User: How does a binder grip a mostly helical surface where greasy side chains lie among charged and polar ones? Covering the first kind is favorable, but stripping water from the second has a cost. The target is a DUF1738 domain-containing protein from Stenotrophomonas, and the design is a 67-residue minibinder.

Target sequence: MSDQATSYLWEFWKQMTAMFPGKWERENGAAPVKKDGSLTIAGTTWFQVLKGRTVAQHAKGMNCCLTEGREWPPNAGRFLTMCLDIPVMAAVEREMAPGRPQSGFTVLVRSLLDLHVYATADNGFQQRRMLEEAYSRAVQHVVDGKPVPQPVLAVEQEKHGVHLVRDRDSARSAMARAAADLGFGGA

Starting design: MDLFDLVENPKFQKRMKKAKKELSKKYGVSPDVSGSSAISALNFLMFLYMNGVITEEEAEKKVEELS

Predicted complex (target, then binder):
Amino acid sequence: MSDQATSYLWEFWKQMTAMFPGKWERENGAAPVKKDGSLTIAGTTWFQVLKGRTVAQHAKGMNCCLTEGREWPPNAGRFLTMCLDIPVMAAVEREMAPGRPQSGFTVLVRSLLDLHVYATADNGFQQRRMLEEAYSRAVQHVVDGKPVPQPVLAVEQEKHGVHLVRDRDSARSAMARAAADLGFGGA
Amino acid sequence: MDLFDLVENPKFQKRMKKAKKELSKKYGVSPDVSGSSAISALNFLMFLYMNGVITEEEAEKKVEELS
Repeated sequence: MSDQATSYLWEFWKQMTAMFPGKWERENGAAPVKKDGSLTIAGTTWFQVLKGRTVAQHAKGMNCCLTEGREWPPNAGRFLTMCLDIPVMAAVEREMAPGRPQSGFTVLVRSLLDLHVYATADNGFQQRRMLEEAYSRAVQHVVDGKPVPQPVLAVEQEKHGVHLVRDRDSARSAMARAAADLGFGGA
Repeated sequence: MDLFDLVENPKFQKRMKKAKKELSKKYGVSPDVSGSSAISALNFLMFLYMNGVITEEEAEKKVEELS
């Protein structure tokens, strides 16, 4: 690992230590490197998570750590999902309920499931395992830089029949709904 | 645009050191980060984004310009 990469990893360690006094060091050690300059196990783990992140993605992860106000630091996998703006598994699980609005990430998770098999699984443990596997594949999809689908924000009903009350926003909304009803727009 | 690949790039290191002063002037915000000039400048850019001074697109465009 280069001196510059090591210096950045040290800067990350200092920032996390300041955010989680006493707790970061307890969970991850005081330093990401050993005396001989090689990475500790924790240093290697966090380097692998941080590698491949853009500047904005690192900043999102740091901001989430600051704004959540938790006493304990996230584990490396949770920090990665913070960087990538990925909802927690529990949020995705809540959105699986019928009629709920769905984030684009939940739409992606659903597209990676056979929904019939999921709905007819033998028990809730099997359902959760299927969802966990799809969630992990969806996380990898986002890690690979692939696009997330449009969210499903509400079940809308076409009540207009007629028309136009008035304005461009109403017309644009009607066109979007018509495209979705015919299967052209998706989401 | 892996951040670790950027911090290892000598051109980016030089350009980012200069950019720190320019960004501070442009947005009227003093940098609050010390350390090596390239890394402190990246942390300053992230600080600008986290505080809503620049958008994600502006931050990523700046990184591309300096790469």

Model: It has to match both shape and chemistry. All structures and shifts in binding here are computed, and none is confirmed by experiment. The starting design has no reliably modelled position on the target, so its contacts are unknown.

User: What does E8K, in the binder's first helix, do?

Model: E8 has no assignable partner at this stage. Predicted affinity falls relative to the start, and the lysine candidate cannot be placed reliably either. The charge reversal may be unfavorable, but no contacts explain it. E8 stays.

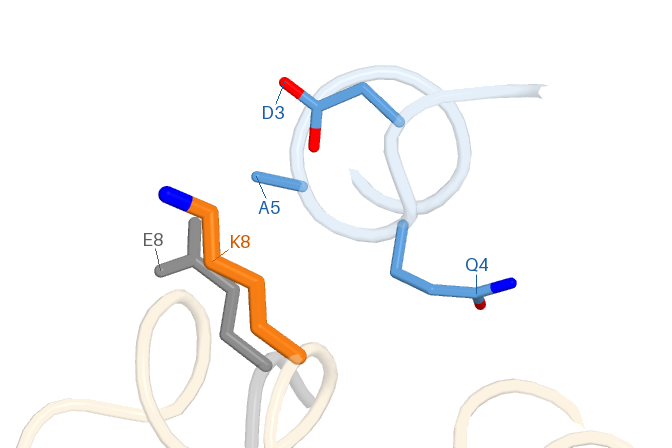
Binder change E8K, with the old side chain in gray overlaid on the new pose, the new one in orange, and target D3, Q4 and A5 in blue. The close-ups each come from a single predicted structure, whose polar contacts are dashed; the text goes by what most predictions agree on, which may be fewer bonds.

User: And F4A, in the same helix?

Model: What F4 touches in the starting design is unknown. This candidate is predicted to bind more weakly, and its position remains uncertain. Losing a large aromatic surface plausibly costs hydrophobic contact, so F4 is kept.

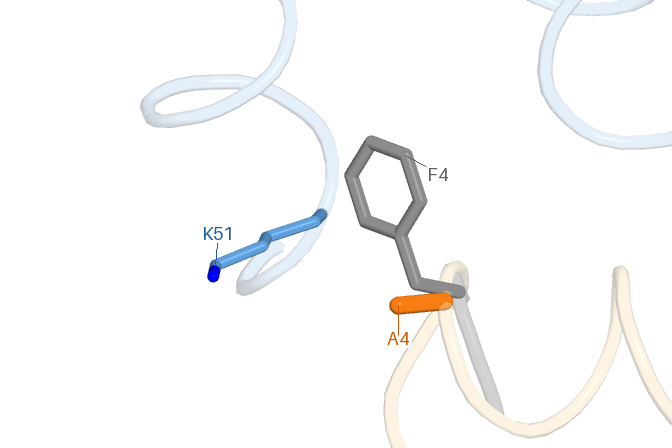
Binder change F4A beside target K51, with the old binder overlaid on the new pose.

User: What about Y49F in helix 3?

Model: With no dependable pose, Y49 has no known neighbors on the target. Predicted affinity is essentially unchanged, and the placement is still unresolved. The hydroxyl seems to matter little, and the starting design remains the best design so far.

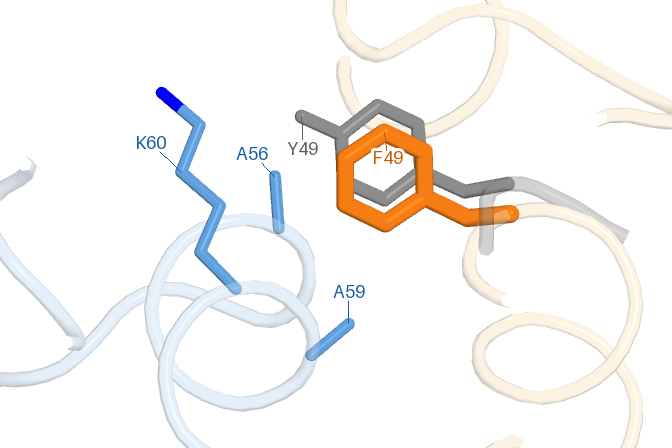
Binder change Y49F with target A56, A59 and K60.

User: How does E60Y in helix 4 fare?

Model: The contacts of E60 are likewise undefined. With tyrosine, the binder is predicted to bind more weakly. No trustworthy pose emerges to show whether the added bulk or the lost charge is responsible, and the change is dropped.

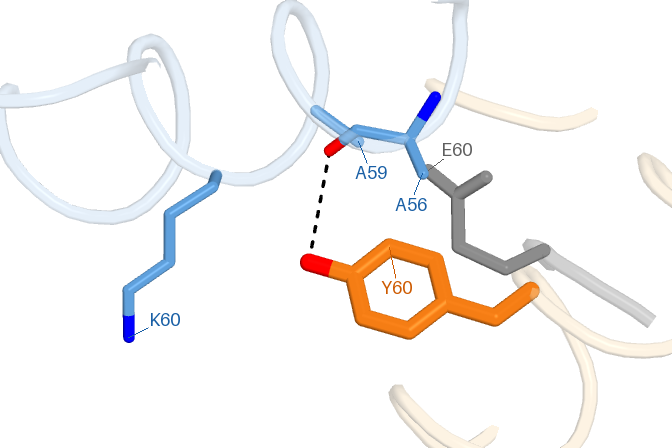
Binder change E60Y near target A56, A59 and K60, with the old binder overlaid on the new pose.

User: What happens with V7L in helix 1?

Model: V7 has no established contact. Predicted affinity rises, and the binder now takes a definite position, with L7 against target Y8. Leucine reaches farther than valine and favors helices more, either of which could help it meet that ring. This candidate becomes the best design so far.

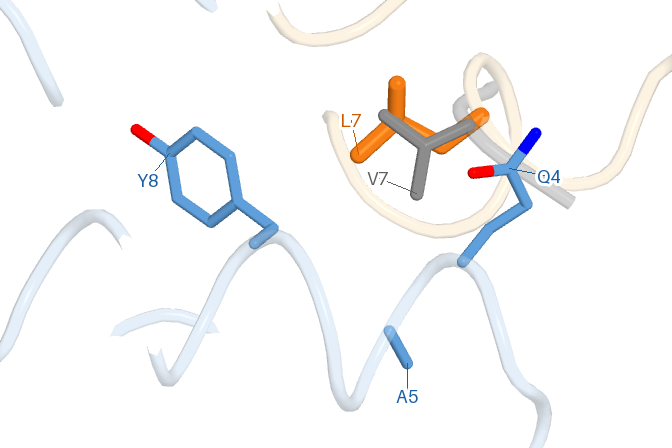
Binder change V7L with target Q4, A5 and Y8.

User: Building on that, what does M46Q in helix 3 do?

Model: M46 nestles among target Y8, V55, H58 and A59. Replacing it makes predicted affinity fall, and the pose becomes uncertain again. Glutamine is similar in length, but its amide is probably costly to bury in this largely nonpolar patch. Methionine stays.

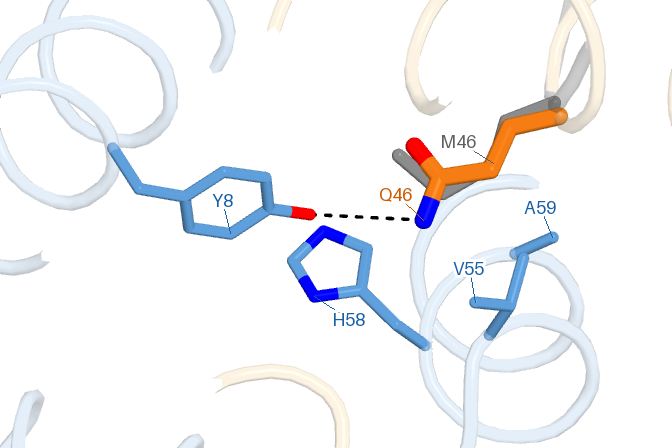
Binder change M46Q with target Y8, V55, H58 and A59.

User: And M50A, one turn along?

Model: M50 lies against target M62 and N63. The candidate is predicted to bind about as tightly as before, although A50 only grazes target N63. The methionine's contacts apparently add little net benefit, but with nothing gained, the change is not carried forward.

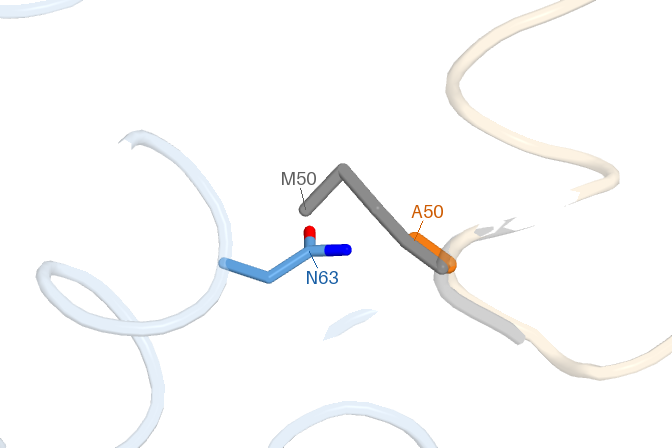
Binder change M50A beside target N63, with the old binder overlaid on the new pose.

User: What does E60V do in helix 4?

Model: In the current pose, E60 rests on target A56. Predicted affinity falls sharply, and the binder loses its clear placement. Since tyrosine is also unfavorable here, the position may prefer a flexible, negatively charged side chain to a more hydrophobic one. E60 is retained.

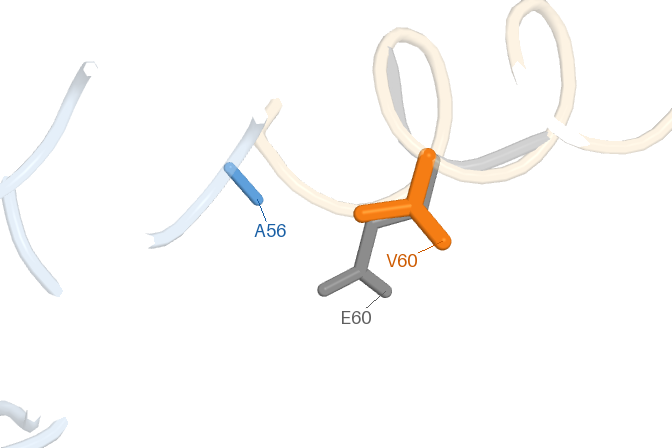
Binder change E60V beside target A56, with the candidate overlaid on the earlier design's pose.

User: How about L42M in helix 3?

Model: L42 sits against target V55. The methionine version is predicted to bind more weakly, though it touches the same valine. The contacts alone do not explain this; perhaps branched leucine fits more snugly and gives up less freedom on binding. L42 stays.

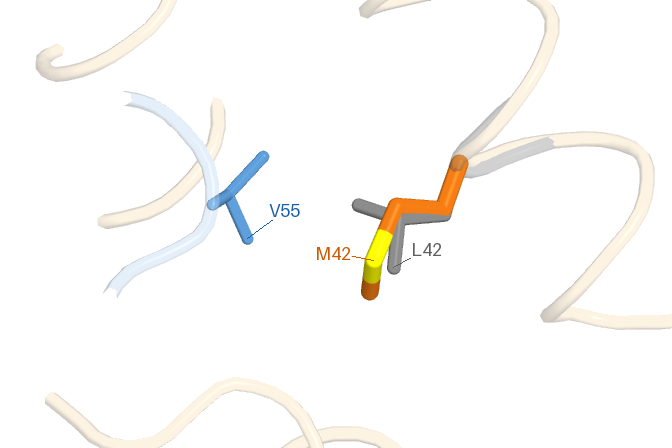
Binder change L42M with target V55.

User: What comes of M1G/L3F?

Model: M1, in the binder's opening loop, only brushes target R53 and T54. L3, in helix 1, contacts target Y8, V55 and H58, and its backbone hydrogen-bonds to that of target R53. The pair is predicted to bind much more weakly, with no dependable pose. Phenylalanine may crowd this spot, but its effect cannot be separated from the glycine's. Neither change is kept.

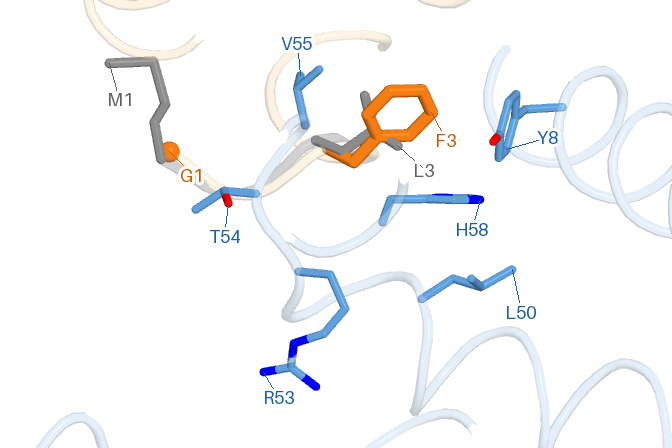
Binder changes M1G/L3F with target Y8, L50, R53, T54, V55 and H58.

User: And N43L in helix 3?

Model: N43 makes only glancing contact with target Y8, E11 and Q15. Predicted affinity rises substantially. L43 settles against target E11, presumably along the carbon portion of its side chain. A likely reason is that a poorly satisfied amide gives way to a nonpolar group that also suits a helix. The best design so far now carries V7L/N43L.

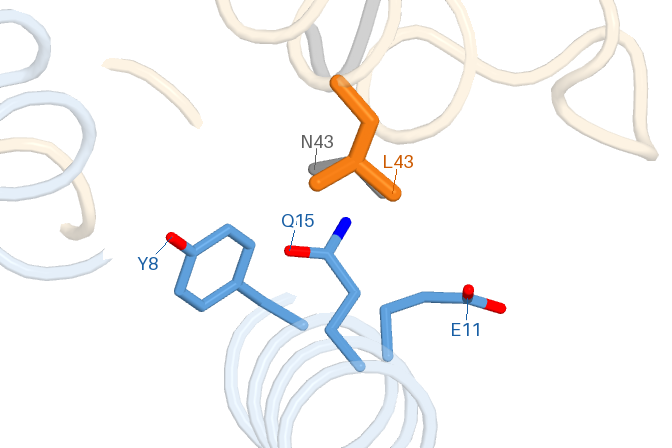
Binder change N43L with target Y8, E11 and Q15.

User: What does L3K do to that design?

Model: L3 still lies among target Y8, V55 and H58, with its backbone bond to target R53. There is a steep fall in predicted affinity, and the candidate has no clear docking position. A long, charged side chain is probably hard to accommodate here, particularly near an arginine. The change is discarded.

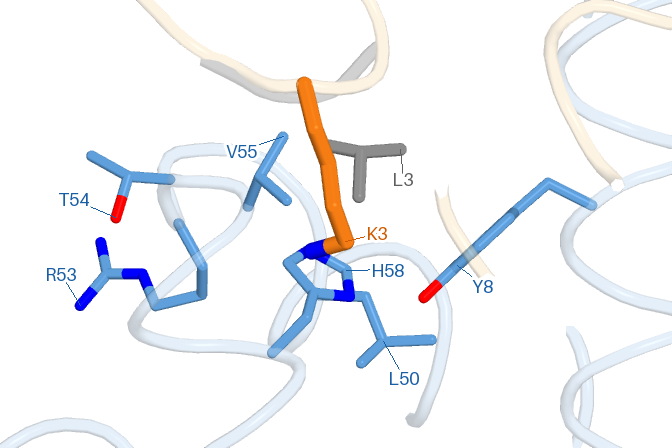
Binder change L3K with target Y8, L50, R53, T54, V55 and H58, overlaid on the earlier design's pose.

User: What about L3T/V33T?

Model: L3 has those same contacts, while V33, in a binder loop, has no lasting contact with the target. This candidate is predicted to bind more tightly. T3 preserves the leucine's contacts and adds hydrogen bonds to the backbone of target R53, T54 and V55; T33 still has no steady partner.

Threonine is compact and offers both a methyl group and a hydroxyl, which may suit this spot better than phenylalanine or lysine. That suggests a role for T3, but neither change is tested alone, so the gain belongs to the pair. Both are carried forward.

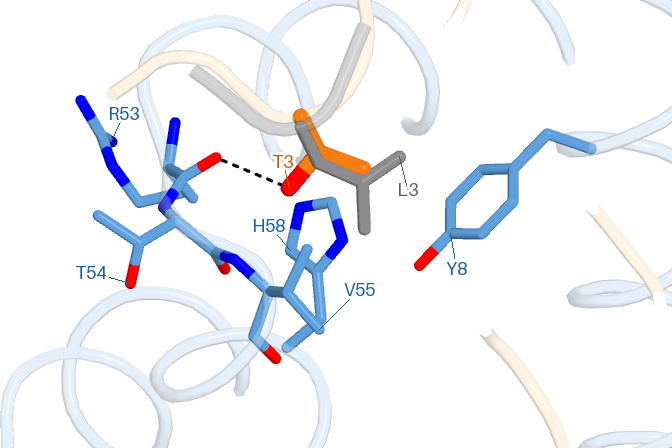
Binder change L3T with target Y8, R53, T54, V55 and H58.

User: How does E8Q in helix 1 turn out?

Model: E8 now hydrogen-bonds to target S2. With glutamine, the binder is predicted to bind far more weakly and can no longer be placed with confidence. Glutamine keeps roughly the same shape, and lysine is also unfavorable here, so the negative charge probably matters, perhaps as a stronger hydrogen-bond acceptor. E8 remains.

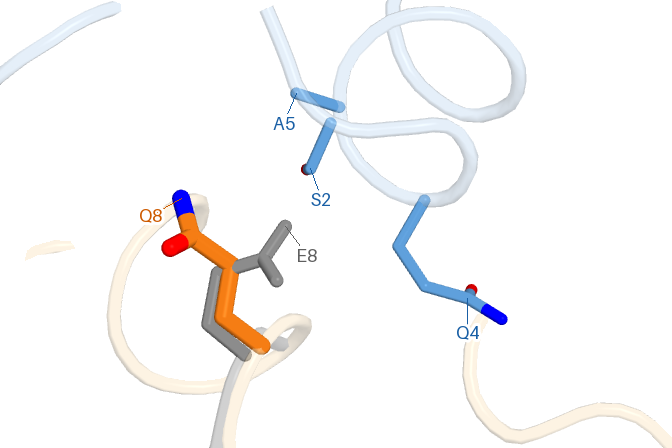
Binder change E8Q with target S2, Q4 and A5.

User: What does Y49F do in this background?

Model: Y49 leans on target A59. Predicted affinity again holds about level. F49 touches target A59 and K60, and binder E56 gains contact with that lysine too, yet the extra contacts bring no clear benefit. Either ring appears to serve, and tyrosine stays.

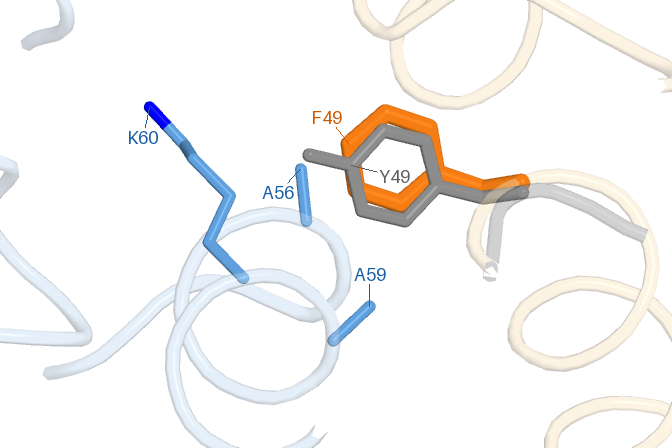
Binder change Y49F near target A56, A59 and K60.

User: And A59L in the binder's helix 4?

Model: Binder A59 has no consistent contact with the target. Predicted affinity rises with leucine, which reaches target A56, while binder Y49 picks up target N63. The longer side chain likely fills space that alanine leaves open and may adjust how the neighboring helix sits. This change is kept.

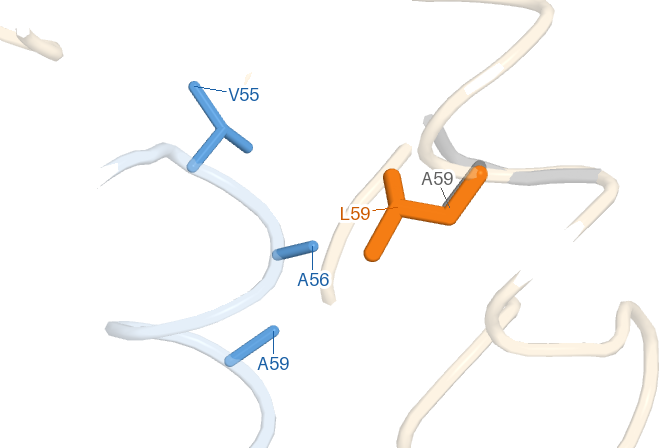
Binder change A59L with target V55, A56 and A59, with the old binder overlaid on the new pose.

User: Which design comes out best overall?

Model: The one carrying L3T/V7L/V33T/N43L/A59L. It is predicted to bind much more tightly than the start, and its interface is modelled with confidence.

Final design: MDTFDLLENPKFQKRMKKAKKELSKKYGVSPDTSGSSAISALLFLMFLYMNGVITEEELEKKVEELS

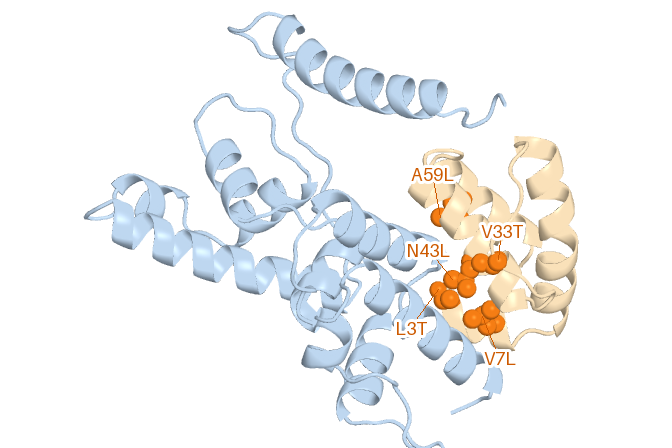
The whole final complex, with the target in pale blue, the binder in pale orange and side chains that differ from the start as orange spheres.

User: So what does this target want from a binder?

Model: The predictions favor nonpolar packing around target Y8 and the helix running from V55 to A59. Binder T3, F4, L7 and I39 gather around Y8. Binder L42, M46 and V63 cover V55, and L59 meets target A56. Leucine is favored at binder positions 7, 42, 43 and 59, an aromatic ring at 4, and methionine over a polar amide at 46. Position 3 appears to suit a small side chain that can both pack and hydrogen-bond to the target backbone, though the evidence for threonine comes paired with V33T.

Around that core, the predictions favor acidic groups, with glutamate preferred at binder positions 8 and 60. The model also shows salt bridges from binder D2 and D5 to target K51, and from binder E56 to target K60, although no candidate tests them. Binder positions 49 and 50 look more tolerant, accepting phenylalanine and alanine respectively.

The changes to avoid, on these predictions, are lysine and possibly a bulky ring at binder position 3, trimming F4, swapping L42 for methionine, making position 46 polar, and replacing the glutamates at 8 and 60.